Shaping a nanobody against a TfoX N-terminal domain protein

The starting design is a nanobody (VHH) that meets its target, a TfoX N-terminal domain-containing protein from Ktedonobacterales, through all three CDR loops and part of its framework. Every structure and outcome here is computed, not measured in an assay.

Target sequence: MALTEKQQQILIQVEQAAQFYPHLEITFRKMFGGGMIYNAGRPIGSLTKQGLSLKLNADDRDLLLQEPGAEPLQHDGEAPSKQYVIVPEQISAEPEQLGPWLERSVSYVLTIPVKPRKKR

Starting design: QVQLVESGGGLVQAGGSLRLSCAASGSTFSTLDFGWYRQAPGKERELVAAIIREIGYKYYADSVKGRFTISRDNAKNTVYLQMNSLKPEDTAVYYCAAYDPALNTQYWGQGTQVTVSS

This is the structural model for those sequences.
């Protein structure tokens, strides 16, 4: 399943935004009809038909939800996400606007305990 | 290393139902994403259904939408494929696959045969 032209453009904006924050290690994994965005192997966002979403703490989630077009990420048959918020186009189209949100997402995810990687 | 064992396959009449199970061991189940693939004789393996744990996303191939349901039970370290309204075209070997995004590694089970008679 190929990314749409709009989804490809969003990834370009994420990459450009990340260039302002050299400590970020952003990667994208296309999988199972969607995609996930990681920083250093930890999930921070998604890219689906609904656009870009970011994993945020409660305060930042509430702040982003005040923007027109922002809403909780929600897939068919699921409750609205308590952490993932759809980033509206006025932010995702502008690397300078998007960058601080990437940083907030990464900062939040760094507060979540990391489970040890399984070893042989 | 993740080990996957499928079960629940068999012979069923058209219109019938089967529930496939995929028991996972050898890693933290809660960190994995899962997919069900199938391969019919003479055809390429195809993705049938998948679940991405982190966001609760469920994917279904068009040929099975409305008939198949993927689910997971974290307490039993098991992923299910509920297959309803089965058709002869669903006849295939069904494979469970797991993906570990932290290791960028995909794992496969040995497969279970599903045969749907007309």

Numbering runs sequentially along each chain rather than following an antibody scheme. The binder's Y37, L47, A50, I52 and Y59 gather around F32, on a target loop. In CDR2, E54 and I55 lie against the target's strands, and Y57 rests on its H75. CDR3 reaches target R29, M31, Y38 and R117, while S30 of CDR1 hydrogen-bonds to target K115. Each variant mutates the template, the best binder so far, which is initially this design.

1. Problem: In the binder, D33 of CDR1 grazes target M31 and F32, and A50 of CDR2 packs on that same F32. Would D33L/A50Y hurt the binder's grip? Solution: Yes, it is predicted to weaken binding. No reliable pose emerges, so the cause is uncertain, but two larger side chains may crowd the target's phenylalanine.

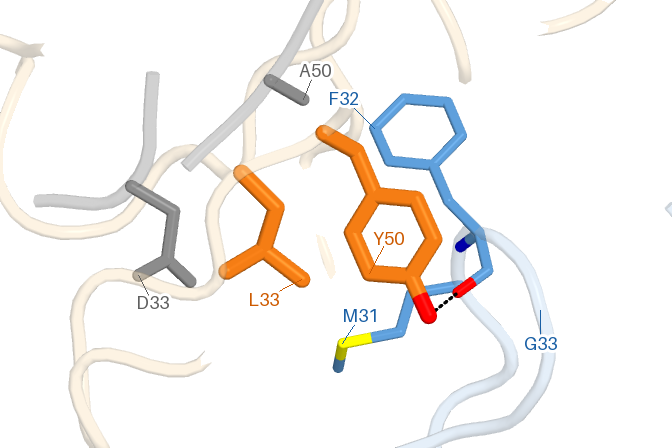
D33L/A50Y beside target M31, F32 and G33, with old side chains gray, new ones orange and target residues blue. These views use one predicted model apiece and draw its polar contacts as dashes; the text counts only contacts that most of the models share.

2. Problem: G26 of CDR1 makes no steady contact. E54 packs on target M36, P43 and Y84, hydrogen-bonds to that tyrosine and forms a salt bridge with target K55. Is G26P/E54M likely to make the binder stickier? Solution: No, it is predicted to be less sticky, and its placement is unclear. Methionine cannot replace the carboxylate's polar bonds, though the proline may also contribute.

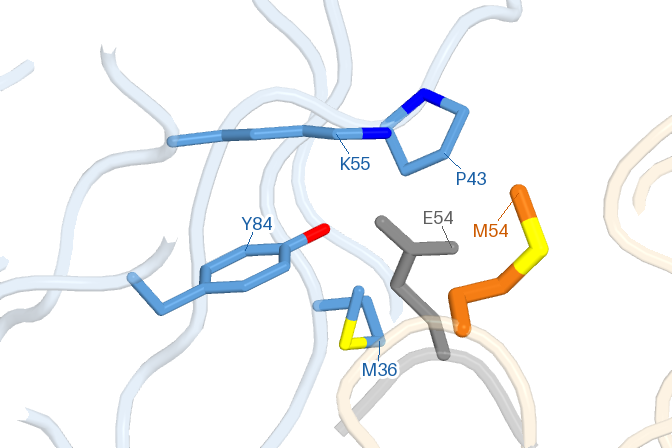
E54M with target M36, P43, K55 and Y84.

3. Problem: In CDR2, I52 packs on target M31, F32 and M36, while G56 only brushes target H75 and E78. If built, would I52W/G56N beat the template? Solution: Most likely yes, by the prediction, and it becomes the template. W52 spreads over target M31, G34, G35 and M36, and N56 meets target E78, although S30 loses its hydrogen bond and Y59 leaves target M1. Glycines expose backbone that plausibly suits a broad, flat ring, but either mutation could supply the gain.

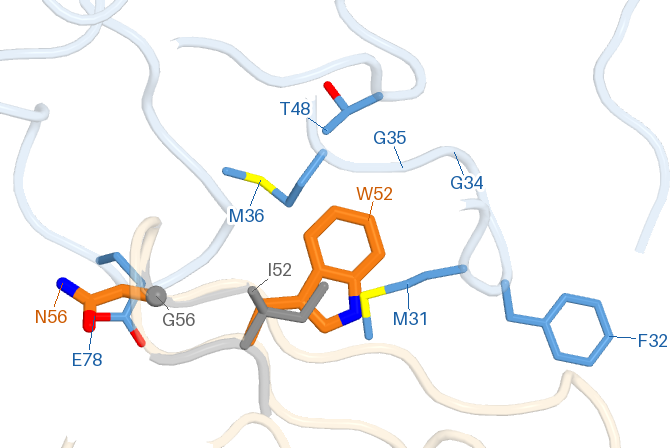
I52W/G56N with target M31, F32, G34, G35, M36, T48 and E78.

4. Problem: In CDR3, P101 rests on target Y38 and N104 skims target R29. Any binding penalty from P101R/N104G? Solution: Yes, a predicted penalty, with no trustworthy pose. Removing proline and adding glycine may loosen the loop, and the new arginine could repel the target's R29.

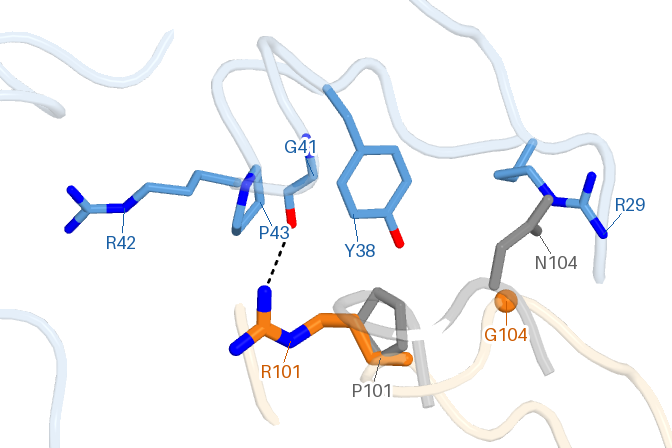
P101R/N104G with target R29, Y38, G41, R42 and P43.

5. Problem: D33 now packs on target M31, and Y99 of CDR3 on target R29. Imagine the template with D33Y/Y99R: how would its affinity compare? Solution: Predicted affinity is far lower, and the model cannot place the binder with confidence. Bulk at 33 is again a suspect, as is setting one arginine beside another.

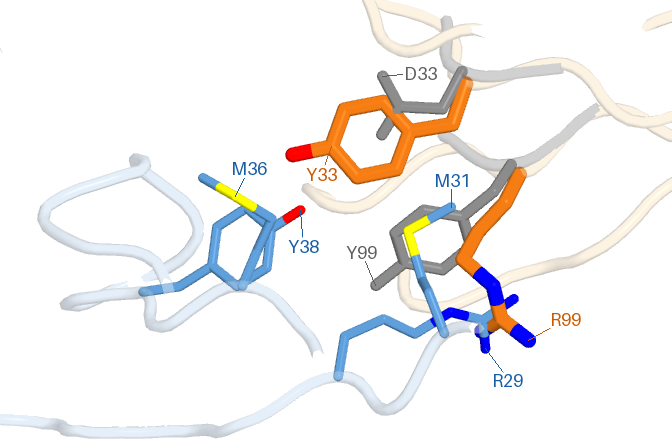
D33Y/Y99R laid onto the template's pose, with target R29, M31, M36 and Y38.

6. Problem: I55 nestles among target M36, S46, L73 and Y84, and N56 touches target E78. Would I55N/N56T hurt the grip? Solution: Yes, predicted binding weakens sharply, leaving no dependable pose. A polar amide probably suits this largely hydrophobic patch poorly, and branched threonine may strain a backbone position that began as glycine.

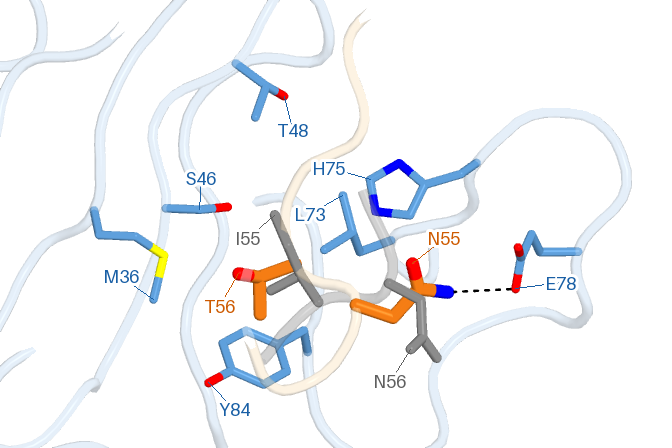
I55N/N56T with target M36, S46, T48, L73, H75, E78 and Y84.

7. Problem: Y57 lies against target H75, and Y99 against target R29. Is Y57I/Y99L likely to make the binder stickier? Solution: No, the model expects it to be less sticky and leaves the docking uncertain. Both positions trade a flat ring with a polar group for a branched hydrocarbon, which may fit these polar partners less well.

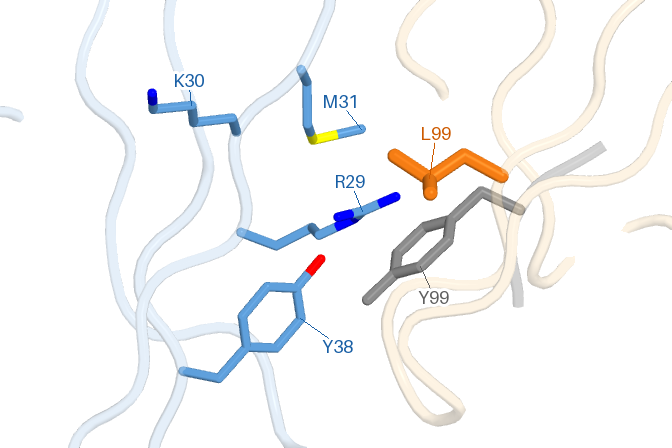
Y99L with target R29, K30, M31 and Y38.

8. Problem: E54 bonds to target K55 and Y84, and Y57 contacts target H75. Assuming E54P/Y57F were built, would it beat the template? Solution: Probably not; it is predicted to fall far short. There is no firm structure to inspect, but proline removes the charge and constrains the backbone, which seems more disruptive than losing tyrosine's hydroxyl.

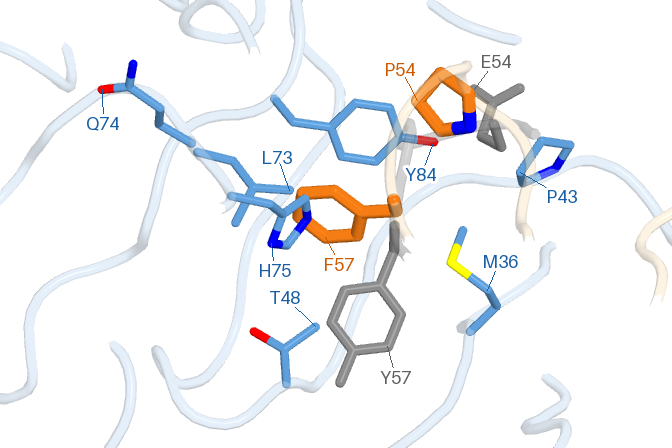
E54P/Y57F laid onto the template's pose, with target M36, P43, T48, L73, Q74, H75 and Y84.

9. Problem: T28 of CDR1 has no lasting contact, whereas I55 fills the patch around target L73 and Y84. Any penalty from T28E/I55Y? Solution: Yes, a large predicted one, and the pose is unresolved. Position 55 is the likelier source, since tyrosine may be too big for the space.

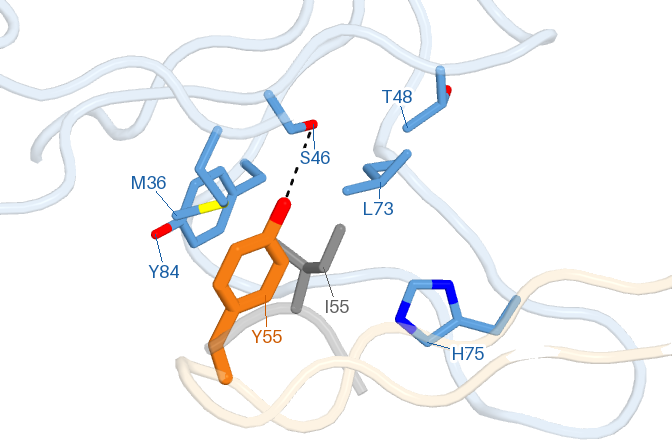
I55Y with target M36, S46, T48, L73, H75 and Y84.

10. Problem: Y57 packs on target H75, and P101 on target Y38. How would a version differing only by Y57K/P101A compare in affinity? Solution: Its computed affinity is much lower, with no convincing placement. Both mutations replace rings with more flexible residues, perhaps sacrificing packing and loop shape together.

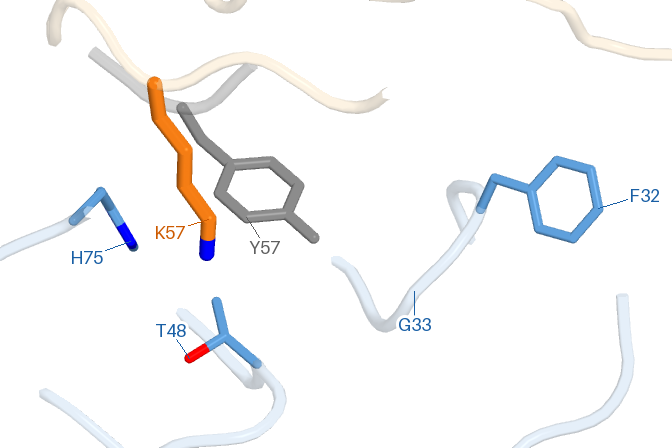
Y57K laid onto the template's pose, with target F32, G33, T48 and H75.

11. Problem: I55 contacts target M36, S46, L73 and Y84, and Y99 contacts target R29. Would I55P/Y99H hurt the grip? Solution: No, it is predicted to improve it, and this variant becomes the template. P55 keeps isoleucine's partners, while H99 moves to target F32. The pose shifts: Y37 and A50 regain packing on the target's F32, and W52 hydrogen-bonds to its backbone. Meanwhile E54, N56 and Y57 give up packing on target M36, E78 and H75, respectively. Compact, nonpolar proline may brace CDR2, and histidine may help enclose the phenylalanine, but their shares cannot be separated.

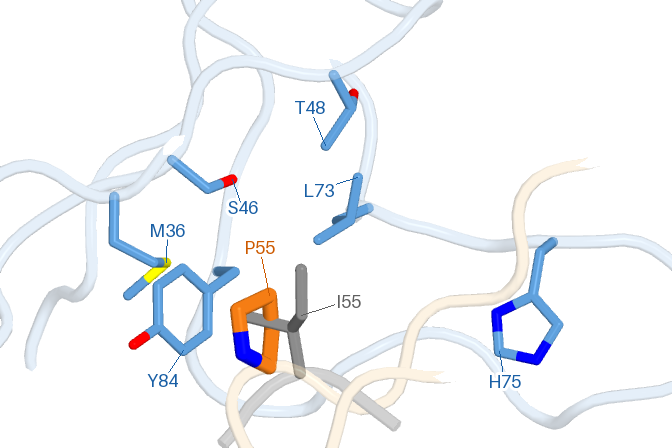
I55P with target M36, S46, T48, L73, H75 and Y84.

12. Problem: Y59 of CDR2 now packs on target G33 and K49, and A98 of CDR3 lightly touches target F32. Is Y59S/A98P likely to make the binder stickier? Solution: No, it is predicted to be far less sticky, without a settled pose. Proline may distort the base of CDR3, and serine may be too short to reach the target's lysine.

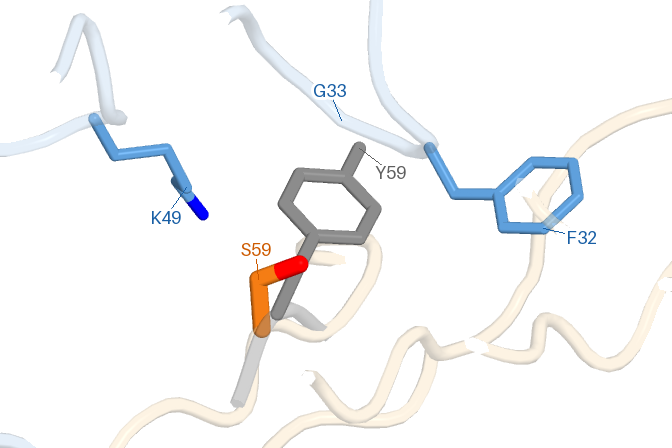
Y59S laid onto the template's pose, with target F32, G33 and K49.

13. Problem: E54 still bonds to target K55 and Y84, and H99 packs on target F32. Would E54D/H99F, if built, beat the template? Solution: Probably not; the prediction puts it far behind and yields no credible pose. Aspartate keeps the charge but is one carbon shorter, so reach may matter. Phenylalanine's loss of polar ring atoms could also count.

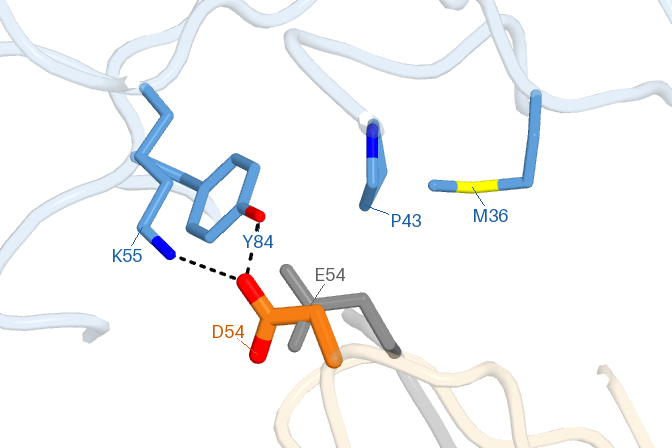
E54D with target M36, P43, K55 and Y84.

14. Problem: G35 of CDR1 and A98 both lie at the fringe of target F32. Any penalty from G35W/A98L? Solution: Yes, a heavy predicted penalty, and the binder's position is in doubt. These small residues probably leave room for the target's ring that larger ones would take away.

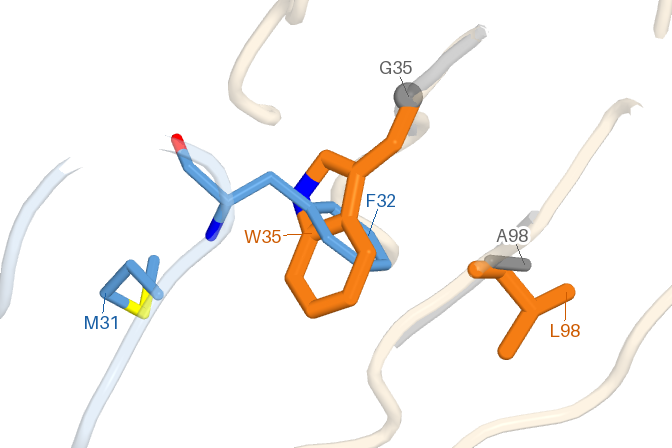
G35W/A98L laid onto the template's pose, with target M31 and F32.

15. Problem: F34 of CDR1 makes only glancing contact with target F32, while A50 packs on it. Imagine the template with F34L/A50W: how would affinity compare? Solution: Modelled affinity is far lower, with no reliable docking. As with A50Y, a large ring may block the pocket, though F34L could also disturb the nanobody's core.

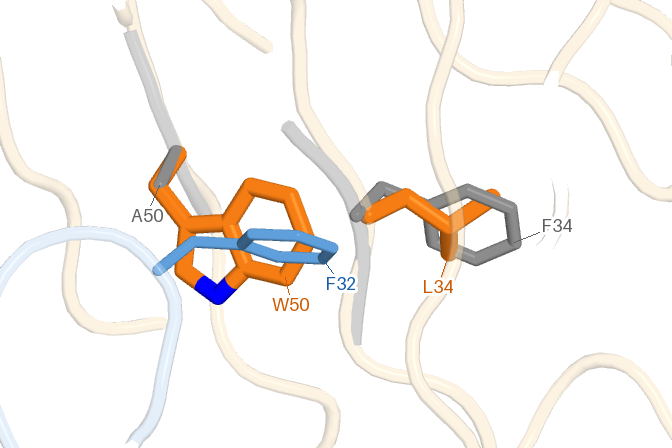
F34L/A50W laid onto the template's pose, with target F32.

16. Problem: D33 packs on target M31. K58 of CDR2 packs on target H75 and forms a salt bridge with target E78. Would D33S/K58I hurt the grip? Solution: No, predicted binding holds about steady, and the template stays. S33 touches target M31 and F32, and H99 also reaches that methionine. I58 keeps the histidine contact but loses the salt bridge, so gains and losses may cancel.

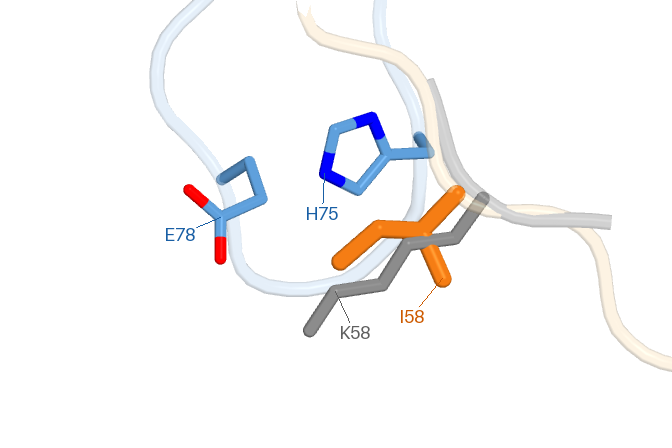
K58I with target H75 and E78.

17. Problem: G35 borders target F32, and N56 makes a backbone hydrogen bond with target H75. Is G35N/N56D likely to make the binder stickier? Solution: No, it is expected to be much less sticky, and no pose is well supported. Asparagine may intrude on the phenylalanine's pocket, while aspartate brings negative charge near target E78.

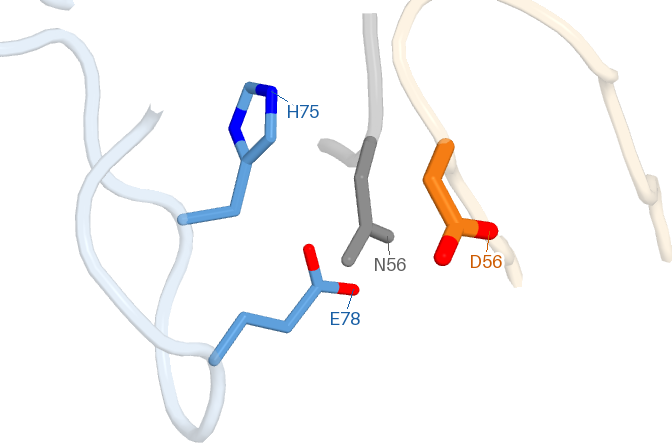
N56D with target H75 and E78.

18. Problem: D33 contacts target M31, and Y59 lies on target G33 and K49. If built, would D33S/Y59E beat the template? Solution: Most likely yes, by a wide predicted margin, and it becomes the template. S33 packs on target M31 and F32, H99 gains target M31, and N104 packs on target R29. E59 merely grazes target F32, G33 and K49. W52 loses its packing and hydrogen bond with target F32, and Y57 its bond to the backbone of target K49. These contacts do not readily explain so large a gain. Glutamate may favor the nearby lysine's charge, or keeping K58 may reveal a benefit of D33S that was masked before.

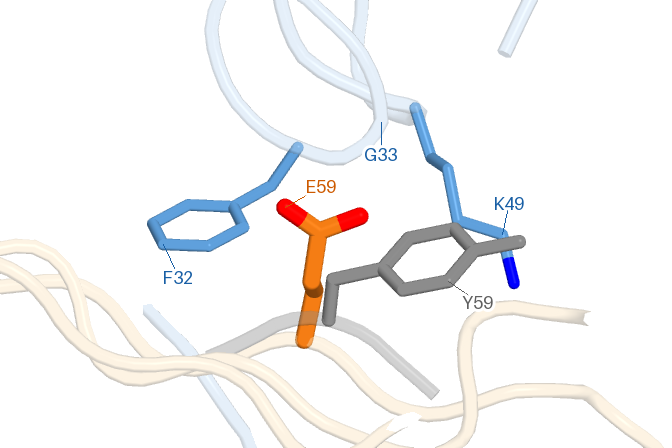
Y59E with target F32, G33 and K49.

The best design overall carries D33S/I52W/I55P/G56N/Y59E/Y99H. It is predicted to bind far better than the starting design, through a confidently modelled interface.

Final design: QVQLVESGGGLVQAGGSLRLSCAASGSTFSTLSFGWYRQAPGKERELVAAIWREPNYKEYADSVKGRFTISRDNAKNTVYLQMNSLKPEDTAVYYCAAHDPALNTQYWGQGTQVTVSS

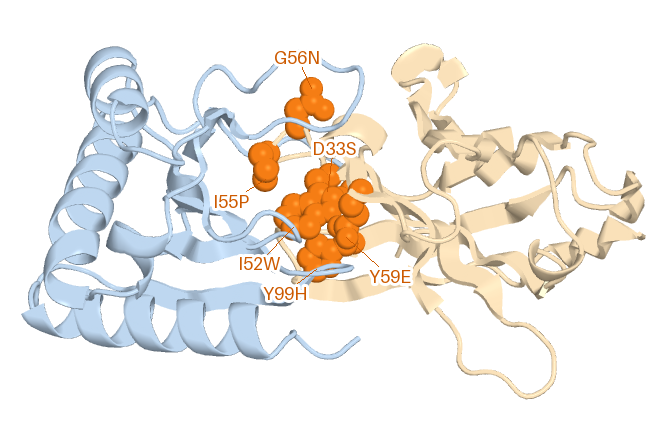
The final complex, with the target pale blue, the binder pale orange and side chains that differ from the start as orange spheres.

Because the mutations came in pairs, the preferences of single positions are inferences. The predictions favor a roomy pocket for target F32, lined by the binder's S33, Y37, L47, A50 and H99, with small residues kept at 35 and 98. Beside it, they favor a broad ring at binder position 52, a compact nonpolar residue at 55 against target M36, L73 and Y84, and a full-length glutamate at 54 to reach target K55 and Y84.

Around the rim, the favored design sets Y57 on target T48 and L73, keeps N56, and holds P101 near target R29. Its charges complement the target's: K58 pairs with target E78, though that bridge may be dispensable, and D62 pairs with target K49, with E59 nearby. The predictions argue against bulk at binder positions 33, 35, 50 and 98, a polar or oversized residue at 55, a shortened or neutral one at 54, and like charges facing target R29 or E78.